Substitutions in a nanobody against bis(5'-nucleosyl)-tetraphosphatase

Our target is the symmetrical bis(5'-nucleosyl)-tetraphosphatase from Eubacteriales: MNIYEMKRKLKENLTEKRYIHSLNVMEEAVRLANRYGADVEKARIAGLLHDCAKNVGREKEDELIKKYGIETDEIQKHSHALMHSILGKYIAREEYGIYDEEILNAIYWHTTGRPGMTMLEKIIFVADFIEPGRDFDMAKKAREYAYKDLNRCIVMCADATIMYLLDSGKLIHPYTLETRNDAILALLRKSLD

Our starting nanobody, numbered sequentially along its chain, is: QVQLVESGGGLVQAEGSLRLSCLVSGDDDFDYAMGWYRQAPGKQREFVARILTIGITEYADSVRGRFTISKDNSKKTLYLQMGSLQPEDTAVYYCRLMDFGSYWGQGTQVTVSS

Every structure, and every gain or loss I describe, is a computational estimate rather than a measurement.

We begin with glycine in place of Asp29 and tyrosine in place of Phe100. Asp29, in CDR1, hydrogen-bonds to target His80, while Phe100, in CDR3, nestles among target Phe129, Phe136, Ala160, Thr161 and Tyr164. Predicted engagement of the target wanes, so the start remains our baseline, the best design so far. The variant has no reliable placement. A lost hydrogen bond or a hydroxyl in a greasy pocket could be responsible.

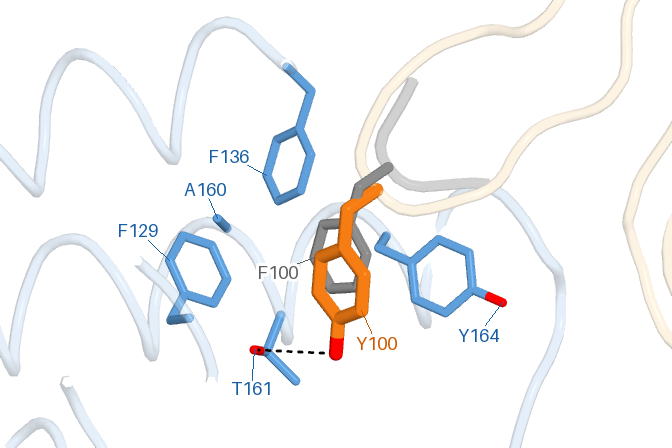
Tyrosine (orange) in place of Phe100 (gray), among target Phe129, Phe136 and Tyr164 (blue). Here and below, any dashes link polar atoms that lie close in one sampled model; the description keeps to bonds found in a majority of the models.

Next come histidine in place of Ala33 and alanine in place of Asp99. Ala33, in CDR1, rests against target Ser168, and Asp99, in CDR3, grazes target Tyr164. All told, this variant is predicted to bind more weakly. Its position is uncertain. Histidine may be too bulky, but we cannot separate the two changes.

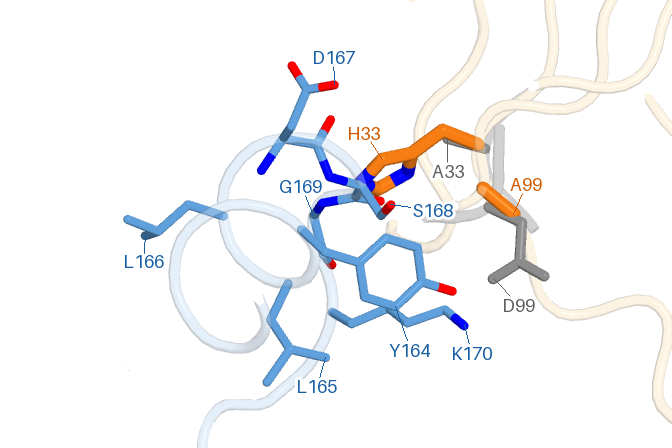
Histidine at 33 and alanine at 99, overlaid on the earlier pose near target Tyr164 and Ser168.

Now we try tryptophan in place of Asp31 and serine in place of Leu52. Asp31, in CDR1, holds target Lys170 by a salt bridge and a backbone hydrogen bond; Leu52, in CDR2, lies against target Ser168 and Gly169. Against the baseline, the pair is predicted to make a poorer binder. No dependable arrangement emerges, perhaps because a charge pair and some nonpolar contact go together.

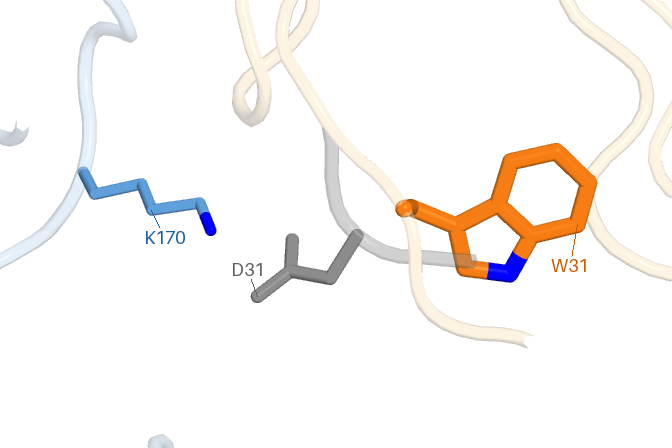
Tryptophan in place of Asp31, overlaid on the earlier pose beside target Lys170.

Consider valine in place of Thr53, in CDR2. The threonine shares a backbone-to-backbone hydrogen bond with target Ser168, also bonds to the backbones of Ser168 and Gly169, and touches Lys170. Here's what valine does: it raises predicted affinity, and we carry it forward. The backbone-to-backbone bond survives, the others go, and valine leans on target Ser168 and Lys170. A similarly branched shape with methyl replacing hydroxyl may fit better beside the lysine's carbon chain.

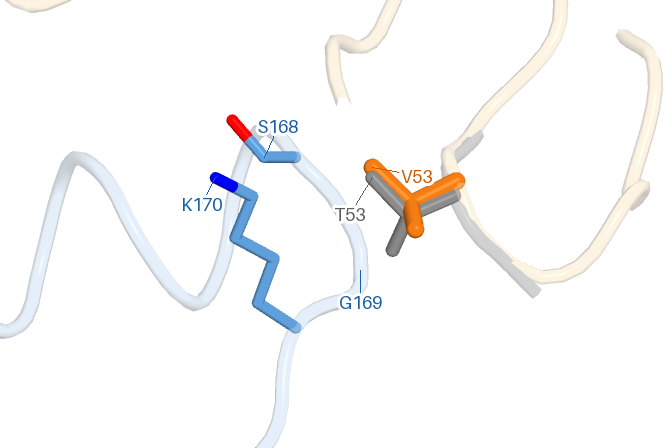
Valine in place of Thr53, with target Ser168, Gly169 and Lys170.

This round puts phenylalanine in place of Asp31, the partner of target Lys170. Modelled engagement falls sharply, and the binder finds no convincing position. Because the substitution stands alone, it suggests that the aspartate matters: neither aromatic ring tried here can supply its negative charge.

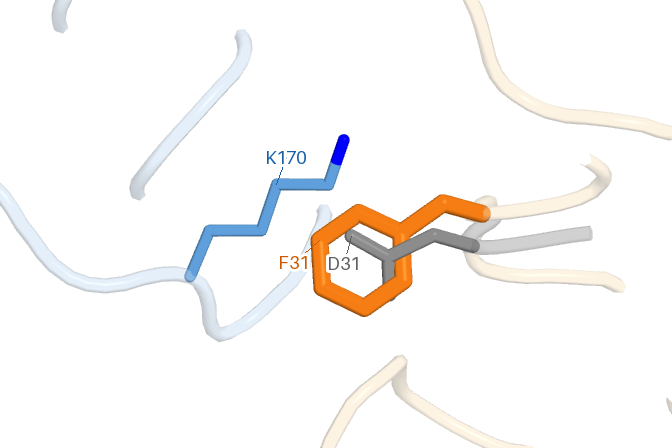
Phenylalanine in place of Asp31, beside target Lys170.

What about leucine in place of Asp99, which only brushes target Tyr164? All told, the variant is expected to bind far more weakly. It cannot be placed reliably, and so faint a contact does not explain so large a loss.

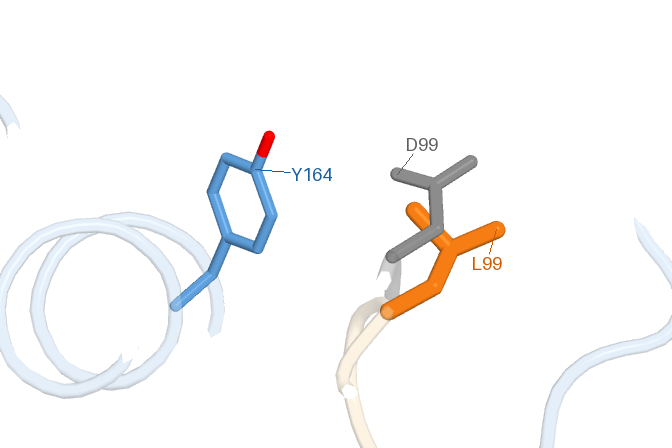
Leucine in place of Asp99, near target Tyr164.

We turn to threonine in place of Ala33, beside target Ser168, and leucine in place of Phe100, in the target's aromatic pocket. Against the baseline, we get a much poorer predicted binder, with no trustworthy pose. Position 33 may lack room for anything larger, or branched leucine may fit the pocket badly.

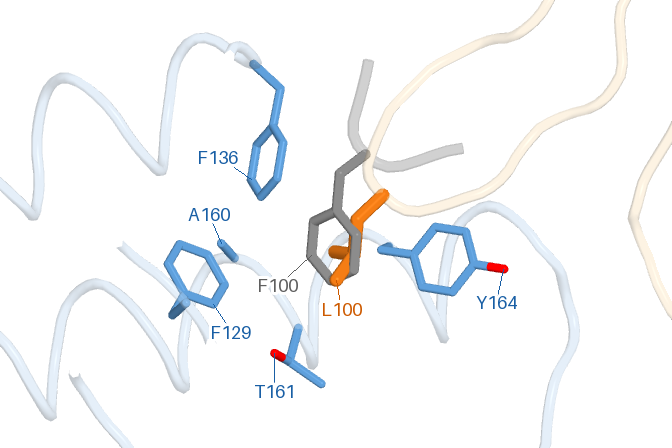
Leucine in place of Phe100, among target Phe129, Phe136 and Tyr164.

Next is leucine in place of Ile54, a CDR2 residue just within reach of target Gly169. Here's what that does: it lowers computed affinity. Leucine makes the same glancing contact, so the contacts leave the difference unexplained.

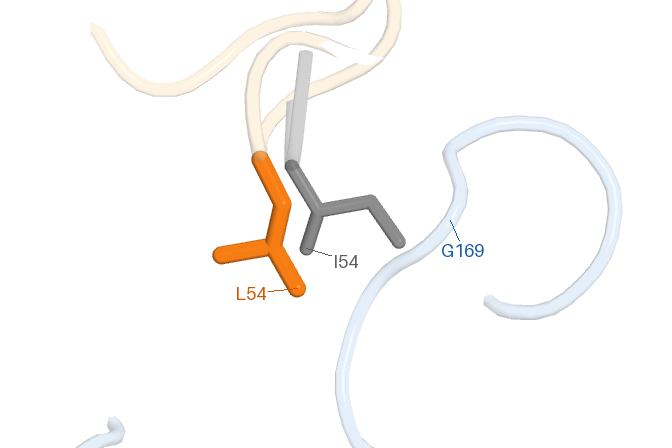
Leucine in place of Ile54, near target Gly169.

Now take serine in place of Leu52 and asparagine in place of Val53. Both old residues touch target Ser168, and Val53 also bonds to its backbone and meets target Lys170. Predicted engagement drops steeply, leaving the binding geometry unresolved. Two polar replacements may remove useful packing along this target segment.

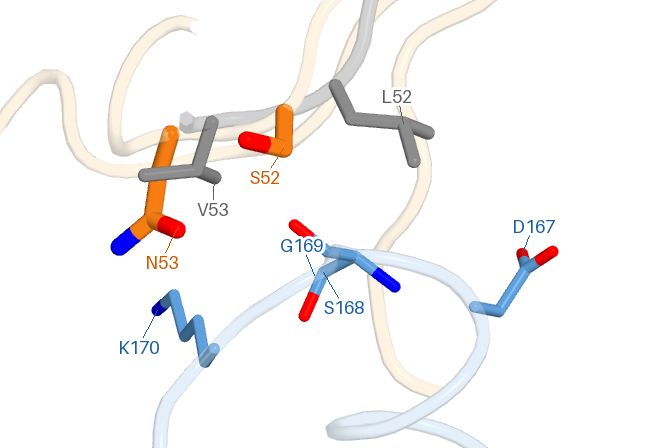
Serine at 52 and asparagine at 53, along target Asp167 through Lys170.

In CDR3, we try aspartate in place of Met98 and methionine in place of Phe100. Met98 skims target Tyr164, Asp167 and Ser168, while Phe100 fills the pocket. All told, this variant is predicted to bind more strongly, and both substitutions join the baseline.

Asp98 makes a backbone hydrogen bond to target Tyr164, and Met100 reaches the same pocket residues as phenylalanine. Elsewhere, binder Gln1 meets target Lys17 and binder Asp29 forms a salt bridge with target Arg58, though Val53 loses its packing against target Ser168. Flexible methionine may adapt to the pocket better than leucine or tyrosine, but either substitution could account for the gain.

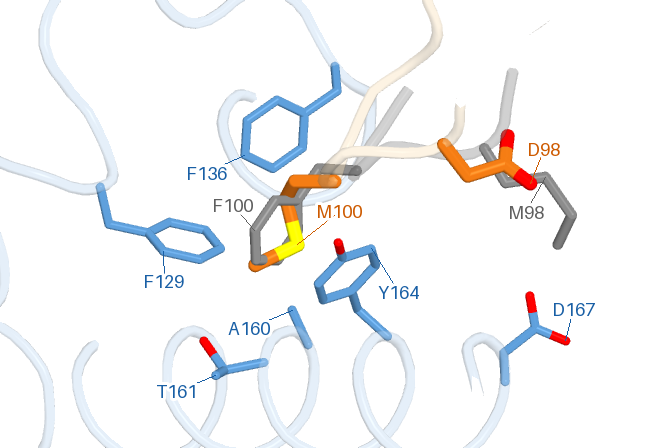
Aspartate at 98 and methionine at 100, with target Phe129, Phe136, Tyr164 and Asp167.

The next round brings glutamate in place of Tyr32 and phenylalanine in place of Leu52. Tyr32, in CDR1, lightly touches target Tyr164, and Leu52 sits against target Ser168. Against the baseline, the pair is predicted to leave a far poorer binder. No clear docking emerges. The tyrosine may support its own loop, or a ring may crowd position 52.

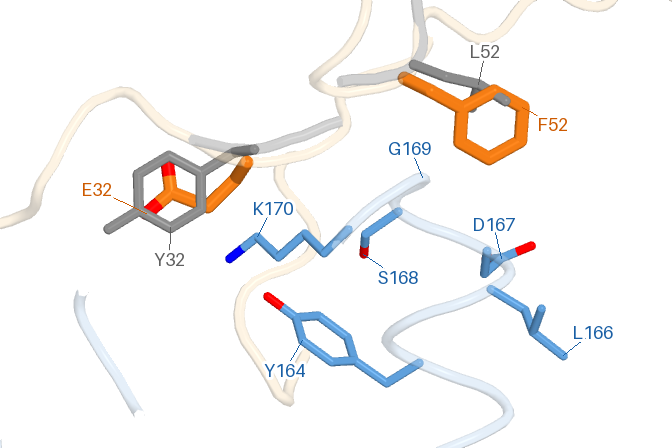
Glutamate at 32 and phenylalanine at 52, near target Tyr164 and Ser168.

Suppose we put histidine in place of both Arg50 and Leu52. Arg50, in CDR2, forms a salt bridge with target Asp167 and hydrogen-bonds to its backbone, while Leu52 contacts target Ser168. Here's what the histidines do: they greatly lower predicted affinity. The pose is in doubt, but histidine, shorter and mostly neutral, probably cannot do the arginine's job.

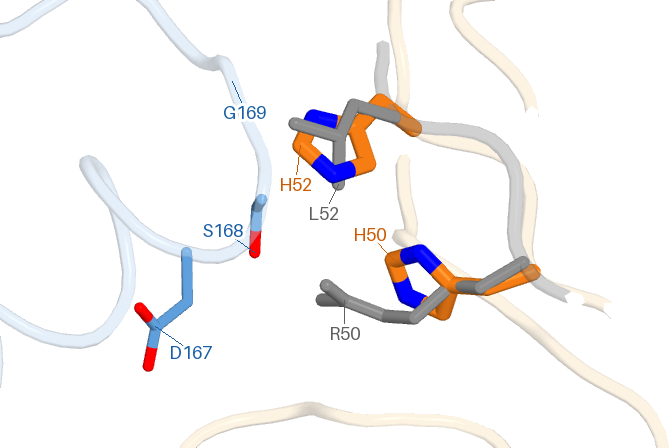
Histidines at 50 and 52, beside target Asp167, Ser168 and Gly169.

Now come glutamine in place of Leu52, against target Ser168, and glutamate in place of Gly101, a CDR3 residue that hardly reaches target Phe136. Predicted engagement intensifies, and we keep both. Gln52 preserves the Ser168 contact, Glu101 lies against Phe136 and hydrogen-bonds to the backbone of target Asp135, and binder Asp99 gains a hydrogen bond to target Tyr164. The added CDR3 contacts offer a plausible reason, though neither substitution is tested alone.

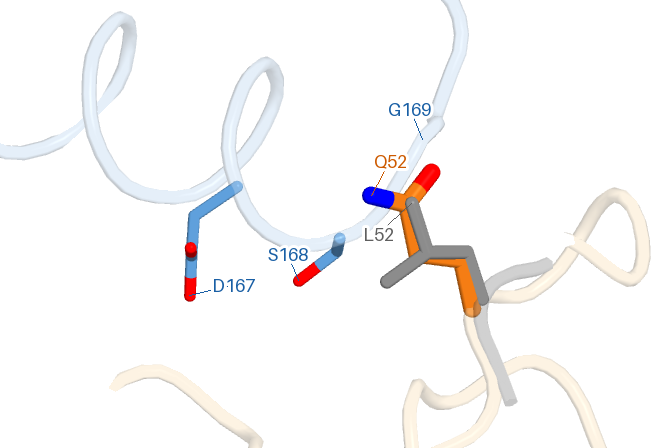
Glutamine in place of Leu52, beside target Asp167, Ser168 and Gly169.

We move to methionine in place of Asp29 and asparagine in place of Asp98. In this baseline, Asp29 rests on target His80, and Asp98 only grazes target Tyr164 and Ser168. All told, modelled binding is weaker.

Met29 finds no lasting partner, while Asn98 gains packing and a backbone hydrogen bond with Tyr164. Binder Phe30 reaches target Arg58, and Gln52 bonds to the backbone of target Asp167. Binder Asp31 switches its salt bridge from target Lys170 to Arg58, and Asp99 loses its bond to target Tyr164. The new contacts apparently do not repay those lost.

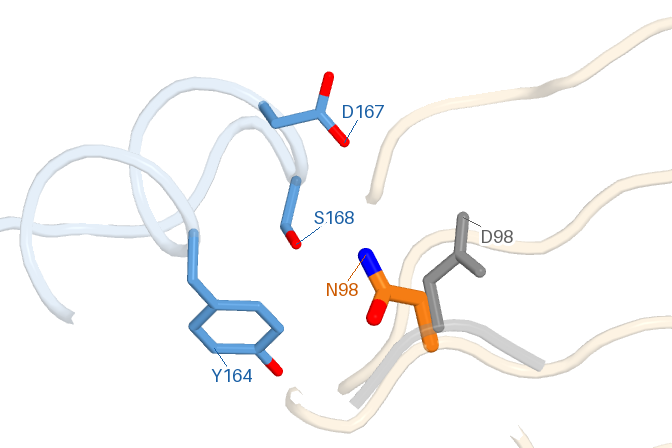
Asparagine in place of Asp98, near target Tyr164, Asp167 and Ser168.

Take tyrosine in place of Arg50, the partner of target Asp167, and lysine in place of Gln52, beside target Ser168. Against the baseline, this is predicted to be a much poorer binder. Tyr50 scarcely reaches Asp167, Lys52 touches Asp167 and Ser168 without a salt bridge, and binder Asp99 loses its bond to target Tyr164. A nearby positive charge seems no substitute for the arginine's geometry.

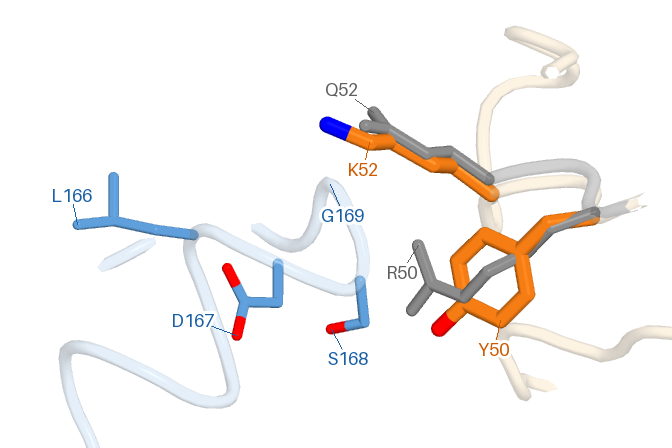
Tyrosine at 50 and lysine at 52, beside target Asp167 and Ser168.

The best design carries Gln52, Val53, Asp98, Met100 and Glu101. Its interface is confidently modelled, and it is predicted to bind far better than the start: QVQLVESGGGLVQAEGSLRLSCLVSGDDDFDYAMGWYRQAPGKQREFVARIQVIGITEYADSVRGRFTISKDNSKKTLYLQMGSLQPEDTAVYYCRLDDMESYWGQGTQVTVSS

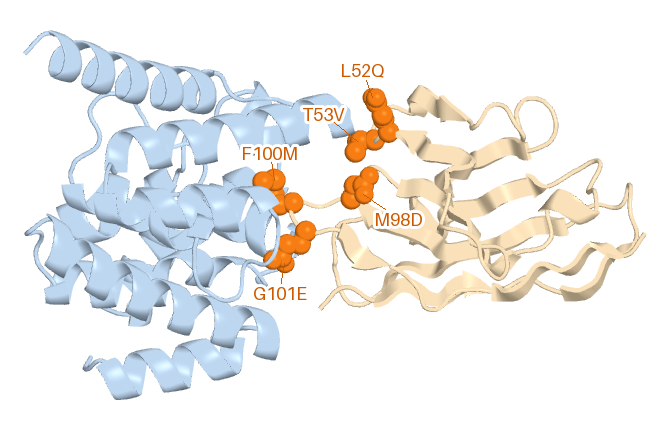
The whole final complex, with the target pale blue, the binder pale orange and the changed side chains as orange spheres.

So what does this target want? The predictions favor aspartate at binder position 31 for target Lys170, and arginine at 50 for target Asp167. Along the segment between those charges, they favor valine at 53 with its backbone bond to target Ser168, isoleucine at 54 and a small alanine at 33, with glutamine accepted at 52.

In CDR3, they favor flexible, nonpolar methionine at 100 for the target's aromatic pocket, accompanied by aspartate at 98, aspartate at 99 bonding to target Tyr164, and glutamate at 101 reaching the backbone of target Asp135.

They argue against aromatic rings at 31 and leucine at 54 or 99. Less certainly, because these changes come in pairs, they also discourage replacing the binder's Asp29 or Arg50, enlarging Ala33, or putting serine or a ring at 52.